The target is UPF0102 protein DCQ32_11180 from Cyanobacteriota: MAGLTGAAGEAWVAQYLEAQGWHILARRWRTREAEVDLIAQQNQILIFVEVKTRRAGNWDAGGRSSVSLRKQHQIALGAAQFLAQHPTYIHHNCRFDVAIVAAQGSTFRLTEYLANAFDSGWG

The starting binder is a nanobody, numbered sequentially along its chain: QVQLVESGGALVQPGGSLRLSCAASGFIDLIFLMRWYRQAPGKEREWVAGMVTYASSASYEDSVKGRFTISRDDARNTVYLQMNSLKPEDTAVYYCNVEGIGRYWGQGTQVTVSS

Predicted starting complex, target first:
């Protein structure tokens, strides 16, 4: 029985983003109503990243990269609450991303990185 | 489809005041950020002011701070920009932006500050 840890996957994605030049502003940012896995900033862009960790070899779930509308609303609420507490970022362009990683022994592999993952699902 | 429509742009003299309005054509659920941008001829669009819907926090670009005030009327689904002590440098097309899960822009309204 293989267990997957969301915290380890999130930490791996945070390092990936740092290598791409992003500054991590928060990890596992929580309020009473919402949770955001990673918040990062580069230039005038602020990203709110949902990290999904998969078991290796789960081919049937390969089409399950989407985030439910309920989860999208929760993440957007978290973004609003973050901005309310950090108004210096209010002029940044907000972006909602999804990172999908697969566990590979003691490390992770990035399966997909979906920038602007929520825009097509609005409405 | 929801559209944003700005209004209130006009020709005014330096030192004058103007209030811009931004109204949505329909219901927008889960709006968390409302902003005003402006674009002068030959320049990039720049952020002017913004506010978060879940808090009474507003933020302003340095050159307009103290002169411009962003506000909203939830009952009318309308965002305002009160502009006081207008300067020729404020001449631009002003755009309303609303952000939630989707991002919406208006078509713009022209503000011209000239004697």
């Amino acid at each position: 029985m293989a267990g997957l840890t969301g915290a380890a996957g999130e930490a791996w994605v945070a390092q990936y983003l740092e290598a791409q030049g992003w500054h991590i502003l928060a990890r596992r940012w929580r309020t009473r109503e919402a949770e955001v896995d990673l918040i990062a900033q580069q230039n005038q862009i602020l990203i709110f990243v949902e990290v999904k960790t998969r078991r290796a070899g789960n081919w049937d779930a390969g089409g399950r990269s989407s985030v439910s509308l309920r989860k999208q609303h929760q993440i957007a609420l978290g973004a609003a609450q973050f901005l309310a507490q950090h108004p210096t970022y209010i002029h940044h362009n907000c972006r909602f991303d999804v990172a999908i990683v697969a566990a590979q022994g003691s490390t992770f592999r990035l399966t997909e990185y979906l920038a602007n993952a929520f825009d097509s699902g609005w409405g | 489809q929801v559209q944003l429509v700005e209004s209130g742009g006009a020709l005014v003299q330096p030192g004058g005041s103007l209030r811009l309005s931004c109204a949505a054509s329909g219901f927008i659920d889960l709006i968390f950020l409302m902003r005003w941008y402006r674009q002068a001829p030959g320049k990039e669009r720049e952020w002017v002011a913004g506010m978060v819907t879940y808090a009474s926090s507003a933020s302003y670009e340095d050159s307009v701070k103290g002169r411009f005030t962003i506000s909203r009327d939830d009952a009318r689904n309308t965002v305002y920009l009160q502009m006081n002590s207008l300067k020729p440098e404020d001449t631009a097309v002003y755009y309303c932006n609303v952000e939630g899960i989707g991002r919406y822009w208006g078509q713009g309204t022209q503000v011209t500050v000239s004697s």

All structures and binding effects below are computed, not measured.

## Design 1: position 103

We edit binder Arg103 to Leu, replacing a CDR3 residue that hydrogen-bonds to the backbone of target Cys94. The edit leaves the binder's predicted hold about as it was. Leucine only grazes target Asp119, so the hydrogen bond seems dispensable. The starting design remains the running best.

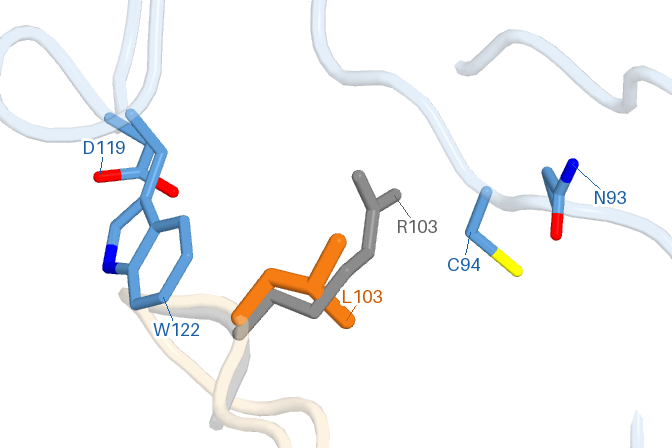
Arg103 to Leu near target Asn93, Cys94 and Asp119, with the old side chain gray, the new one orange and target residues blue. The close-ups each come from a single predicted structure, whose polar contacts are dashed; only those that persist from model to model count as bonds in the text.

## Design 2: positions 32, 55 and 59

The edits are Phe32 to Asp, Ala55 to Ile and Ser59 to Gly. On the target, the phenylalanine contacts Ala80, Leu83 and Phe96, the alanine grazes Ala84, and the serine meets Ile90. The computed verdict is greatly reduced binding. No reliable bound structure emerges. Burying a charge in a hydrophobic patch is a plausible cause, though no edit is tested alone.

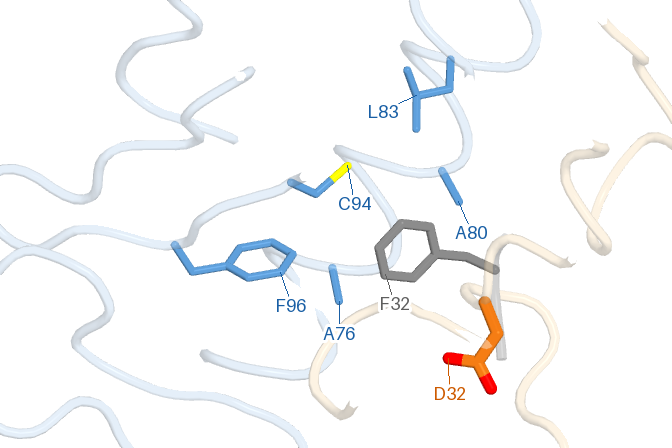
Phe32 to Asp near target Ala80, Leu83 and Phe96.

## Design 3: positions 33 and 51

Leu33 to Trp and Met51 to Val replace two neighbors of target Ile90, the leucine resting against it and the methionine just reaching it. In this model, the binder appears no better or worse at binding. Tryptophan meets target Leu83 and Cys94 while binder Arg35 takes up the Ile90 contact, perhaps an even exchange.

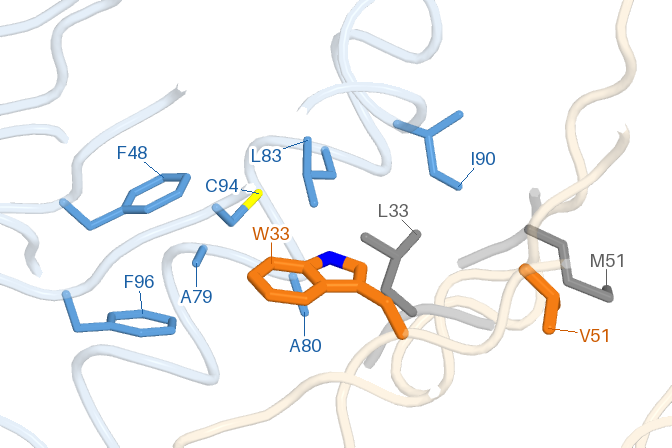
Leu33 to Trp and Met51 to Val near target Leu83, Ile90 and Cys94.

## Design 4: positions 33 and 55

Leu33 to Val shortens the side chain against target Ile90, and Ala55 to Val enlarges one that skims target Ala84. Here is what the pair does: it keeps predicted affinity roughly unchanged. Binder Val33 only brushes target Leu83 and Ile90, while Val55 settles against Ala84, so a loss and a gain may cancel.

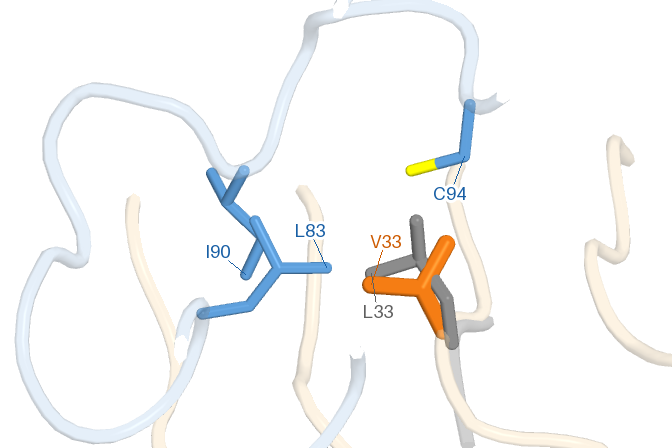
Leu33 to Val near target Leu83, Ile90 and Cys94.

## Design 5: position 57

Ser57 to Glu replaces a CDR2 residue in light contact with target Ala84 and Ile90. The variant is predicted to bind about as strongly as the running best. Glutamate finds no lasting partner, so its charge probably stays in water.

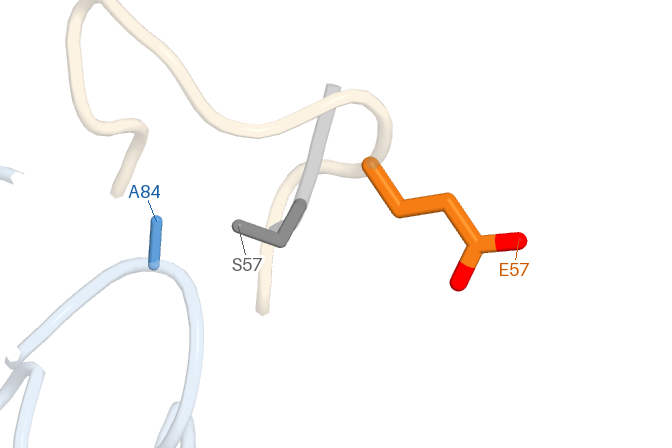
Ser57 to Glu near target Ala84.

## Design 6: positions 52, 54 and 103

We combine Val52 to Thr, Tyr54 to Phe and Arg103 to Gly. The valine lies against target Leu83, Ala84 and Ile90, the tyrosine covers Leu77 and Ala80, and the arginine bonds to the Cys94 backbone. With these edits, the predicted hold loosens. The complex cannot be modelled with confidence. A hydroxyl in a nonpolar patch or a more flexible CDR3 could be responsible, but we cannot separate the three edits.

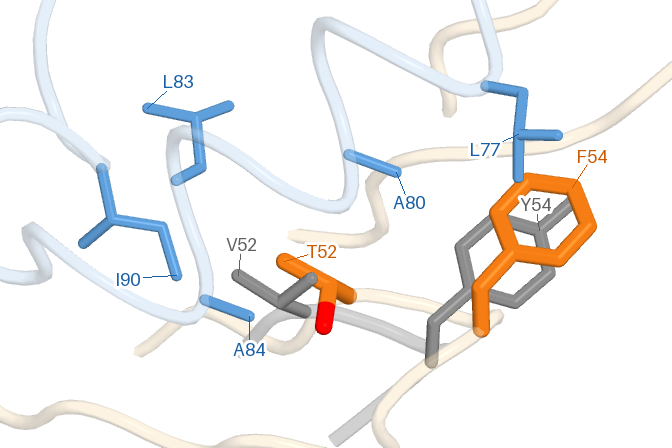
Val52 to Thr and Tyr54 to Phe near target Leu77, Ala80, Leu83 and Ile90.

## Design 7: position 58

Ala58 to Thr changes a CDR2 residue with no stable target contact. The edit leaves the predicted hold tighter than that of the running best. Threonine also stays off the target, although binder Tyr54 now reaches target Gln81. The effect may be indirect, through the shape of the loop. We carry Thr58 forward.

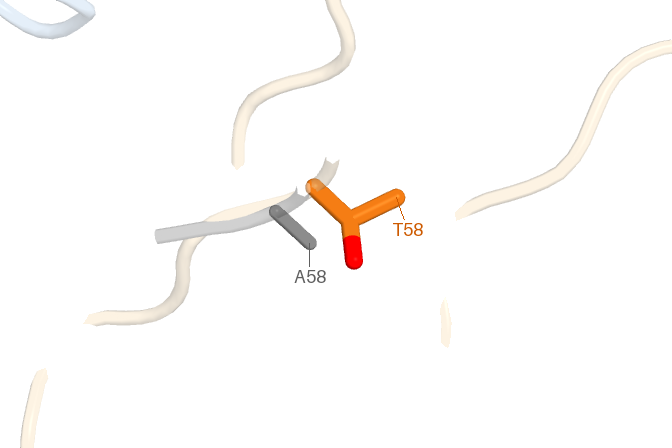
Ala58 to Thr, with no target residue close enough to draw.

## Design 8: positions 32 and 101

The edits are Phe32 to Ile and Ile101 to Phe. In the running best, the phenylalanine sits among target Ala76, Ala79, Ala80, Leu83, Cys94 and Phe96, and the isoleucine meets Gln72 and His73. The computed verdict is greatly improved binding.

Binder Ile32 keeps target Ala76, Ala80 and Phe96, while binder Phe101 spans target Gln72, Ala76, Phe96 and Phe118. Binder Leu33, Ser57 and Glu99 gain contacts with target Ile90, Ala84 and Asn93, respectively. A ring on CDR3 reaches both target phenylalanines, and the smaller residue at 32 may make room for it. Both edits join the running best.

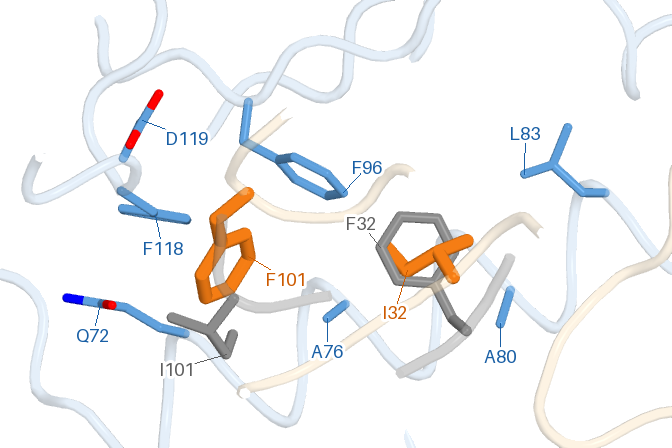
Phe32 to Ile and Ile101 to Phe near target Ala76, Phe96 and Phe118.

## Design 9: position 33

Leu33 to Phe replaces a CDR1 side chain nestled against target Leu83 and Ile90. In this model, the binder appears much worse at binding. The ring keeps both partners and adds target Cys94. Binder Trp47 and Phe101 also gain contacts, while Ser57 loses target Ala84. These contacts do not explain the drop, and neither does size alone, since tryptophan is tolerated in the different background of design 3.

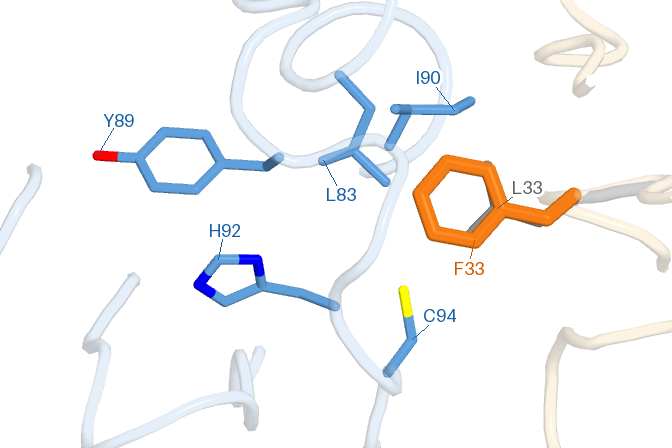
Leu33 to Phe near target Leu83, Ile90 and Cys94.

## Design 10: positions 59 and 102

We pair Ser59 to His with Gly102 to Ser. The serine contacts target Ile90, and the glycine grazes Asp119. What this does to predicted affinity is to keep it about level. Binder His59 adds target Pro87, and Ser102 hydrogen-bonds to Asp119. The framework gains contacts too, but binder Val52 and Ser57 lose target Ile90 and Ala84, respectively, which may offset the gains.

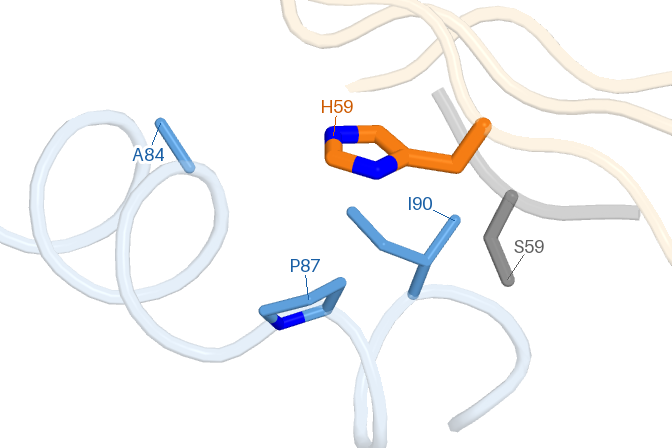
Ser59 to His near target Ala84, Pro87 and Ile90.

## Design 11: positions 54, 55 and 102

The edits are Tyr54 to Leu, Ala55 to Tyr and Gly102 to Arg. The old residues only skim the target: tyrosine at Leu77 and Ala80, alanine at Ala84, glycine at Asp119. The variant is predicted to bind more strongly than the running best.

Binder Leu54 remains marginal, but Tyr55 lies across target Ala80, Gln81 and Ala84 and hydrogen-bonds to Gln81. Binder Arg102 forms a salt bridge with target Asp119. Better helix coverage and charge pairing may both contribute. All three edits are carried forward.

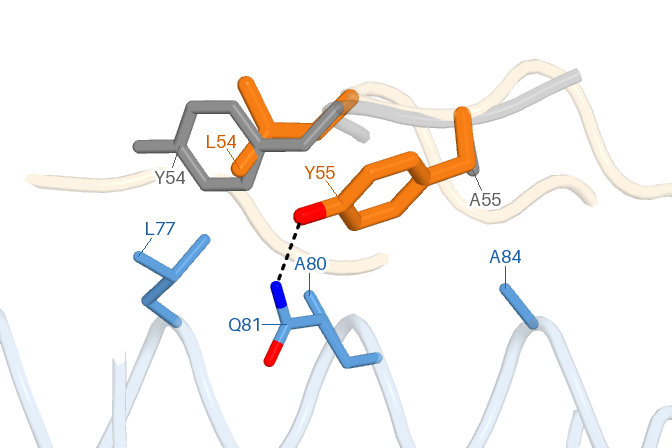
Ala55 to Tyr and Tyr54 to Leu near target Leu77, Ala80, Gln81 and Ala84.

## Design 12: position 54

Leu54 to Met lengthens a side chain that just reaches target Leu77. With this edit, the modelled hold is essentially unchanged. Methionine makes fuller contact with Leu77, which apparently adds little.

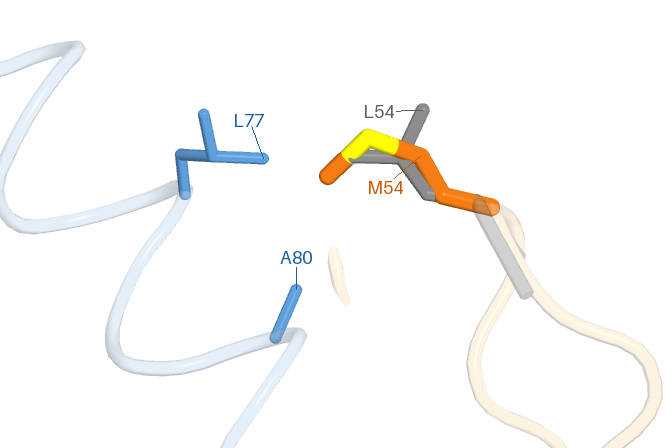
Leu54 to Met near target Leu77 and Ala80.

## Design 13: position 101

Phe101 to Met replaces the ring lying among target Gln72, His73, Ala76, Phe96 and Phe118. The edit leaves the predicted hold looser than that of the running best. Methionine misses Ala76 and Phe96, and binder Ser59 loses target Pro87. A flexible chain probably fills this site less well than a flat ring.

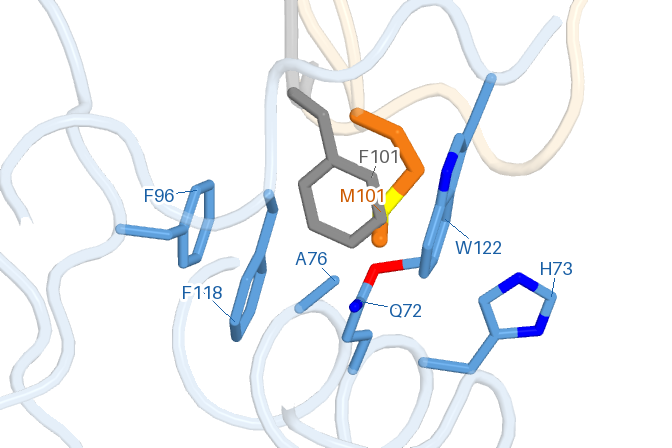
Phe101 to Met near target Ala76, Phe96 and Phe118.

## Design 14: position 29

Asp29 to Glu extends a CDR1 residue that hydrogen-bonds to target His73. The computed verdict is broadly unchanged binding. Glutamate merely brushes target His73 and Trp122, suggesting that the bond contributes little.

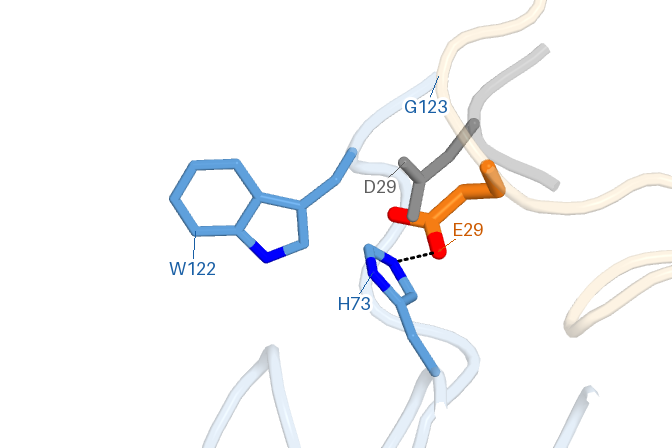
Asp29 to Glu near target His73 and Trp122.

## Design 15: positions 28, 57 and 103

We edit Ile28 to Thr, Ser57 to Thr and Arg103 to Asp. The isoleucine has no regular partner, the serine meets target Ala84, and the arginine engages target Asn93 and the Cys94 backbone. In this model, binding appears neither better nor worse. Binder Thr28 grazes target Gly123, Thr57 adds target Pro87, and Asp103 disengages. Again, the arginine seems replaceable.

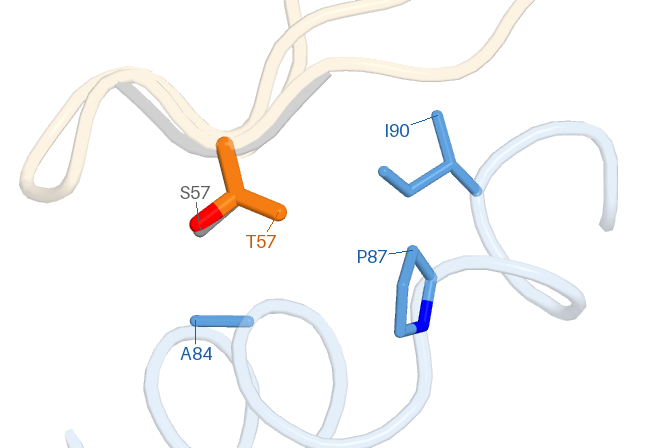
Ser57 to Thr near target Ala84, Pro87 and Ile90.

## Design 16: position 53

Thr53 to Pro alters a CDR2 residue without lasting target contact. Here is what it does: predicted affinity stays about the same. Proline also stays clear of the target, and the loop seems to accept its restricted backbone.

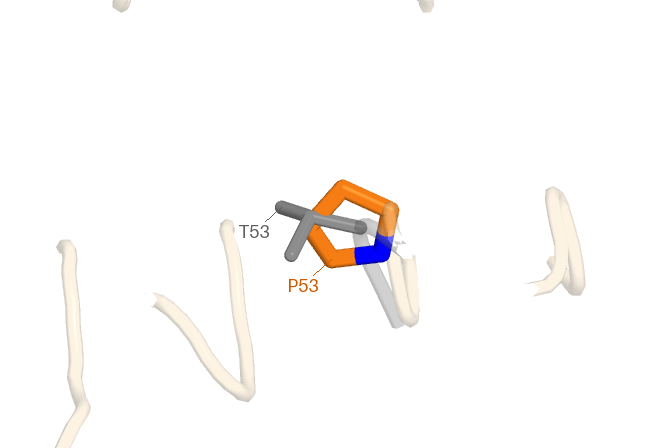
Thr53 to Pro, with no target residue close enough to draw.

## Design 17: positions 28 and 29

Ile28 to Thr now accompanies Asp29 to Glu. Of the old residues, only the aspartate engages the target, at His73. The variant is expected to bind about as strongly as the running best. Neither new residue holds a contact. Binder Leu30 gains target Leu77 while binder Phe101 loses target His73, possibly an even trade.

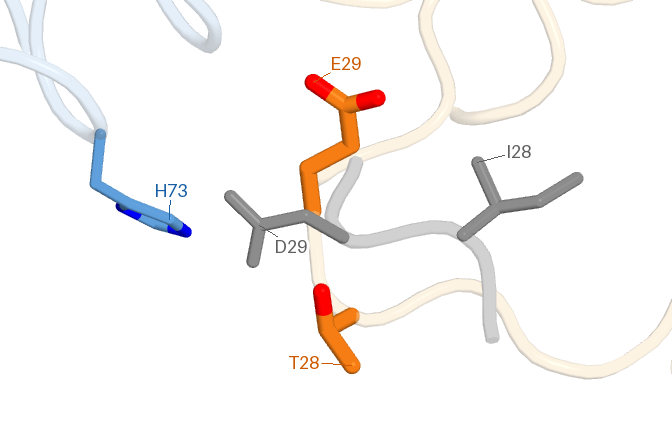
Asp29 to Glu and Ile28 to Thr near target His73.

## Design 18: position 56

Ser56 to Gly removes a side chain with no persistent target partner. With this edit, the predicted hold is much the same. Glycine makes no stable contact either, so the interface probably has little to lose here.

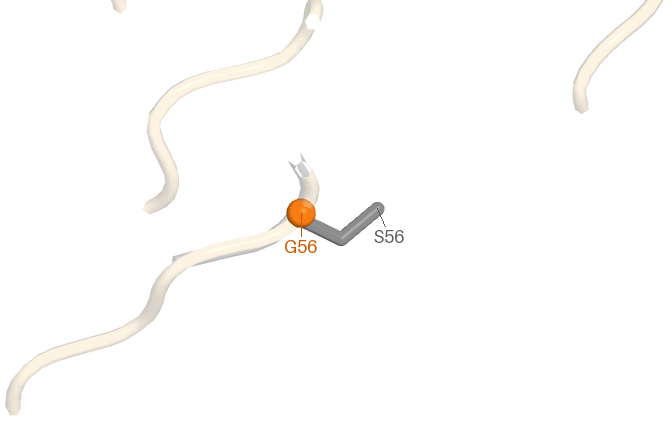
Ser56 to Gly, with no target residue close enough to draw.

## Design 19: positions 101 and 103

Phe101 to Leu comes with Arg103 to Leu. The ring contacts target Gln72, His73, Ala76, Phe96 and Phe118, and the arginine contacts Asn93 and Cys94. The pair leaves the predicted hold far looser than that of the running best. Binder Leu101 keeps only Gln72 and Phe118, while binder Leu103 disengages and Ser57, Ser59 and Glu99 each lose packing. Since Arg103 to Leu alone is neutral in the starting design, losing the ring is the likelier cause.

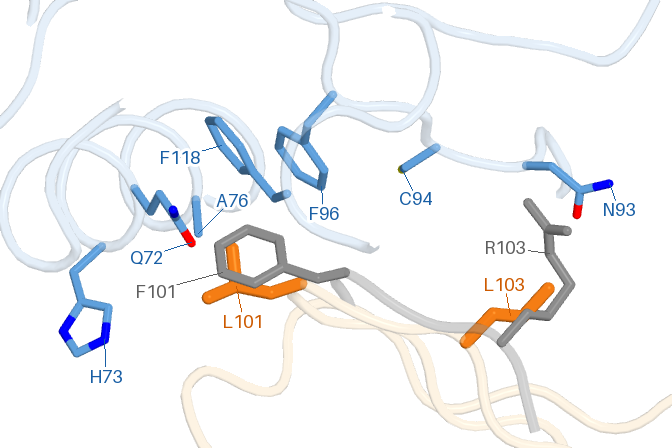
Phe101 to Leu and Arg103 to Leu near target Gln72, Cys94, Phe96 and Phe118.

## What the target wants

The overall best is design 11, predicted to bind far better than the start. It carries Phe32 to Ile, Tyr54 to Leu, Ala55 to Tyr, Ala58 to Thr, Ile101 to Phe and Gly102 to Arg.

Its sequence is: QVQLVESGGALVQPGGSLRLSCAASGFIDLIILMRWYRQAPGKEREWVAGMVTLYSSTSYEDSVKGRFTISRDDARNTVYLQMNSLKPEDTAVYYCNVEGFRRYWGQGTQVTVSS

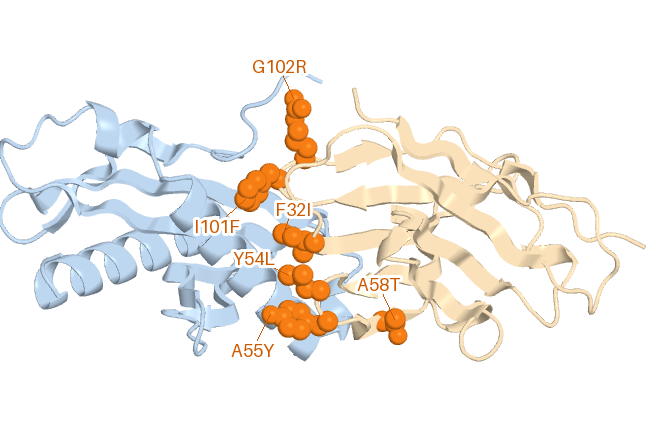
The final complex, with the target pale blue, the binder pale orange and side chains that differ from the start as orange spheres.

The predictions favor hydrophobic coverage of the target's helical face and the adjoining Phe96 and Phe118. The clearest preference is phenylalanine at binder position 101, accompanied by Ile32. Binder Leu33 and Val52 supply aliphatic cover for target Leu83 and Ile90.

Around this core, the favored design places Tyr55 against target Gln81 and Arg102 against target Asp119, though their separate contributions are unknown. Binder Thr58 seems to help indirectly. Binder Arg35 and Glu99 hydrogen-bond to the target backbone, but no edit tests them. Binder positions 28, 29, 53, 54, 56, 57 and 103 each tolerate some change.

The predictions argue against methionine or leucine at 101, against phenylalanine at 33 and, less certainly, against charged or polar side chains at 32 and 52.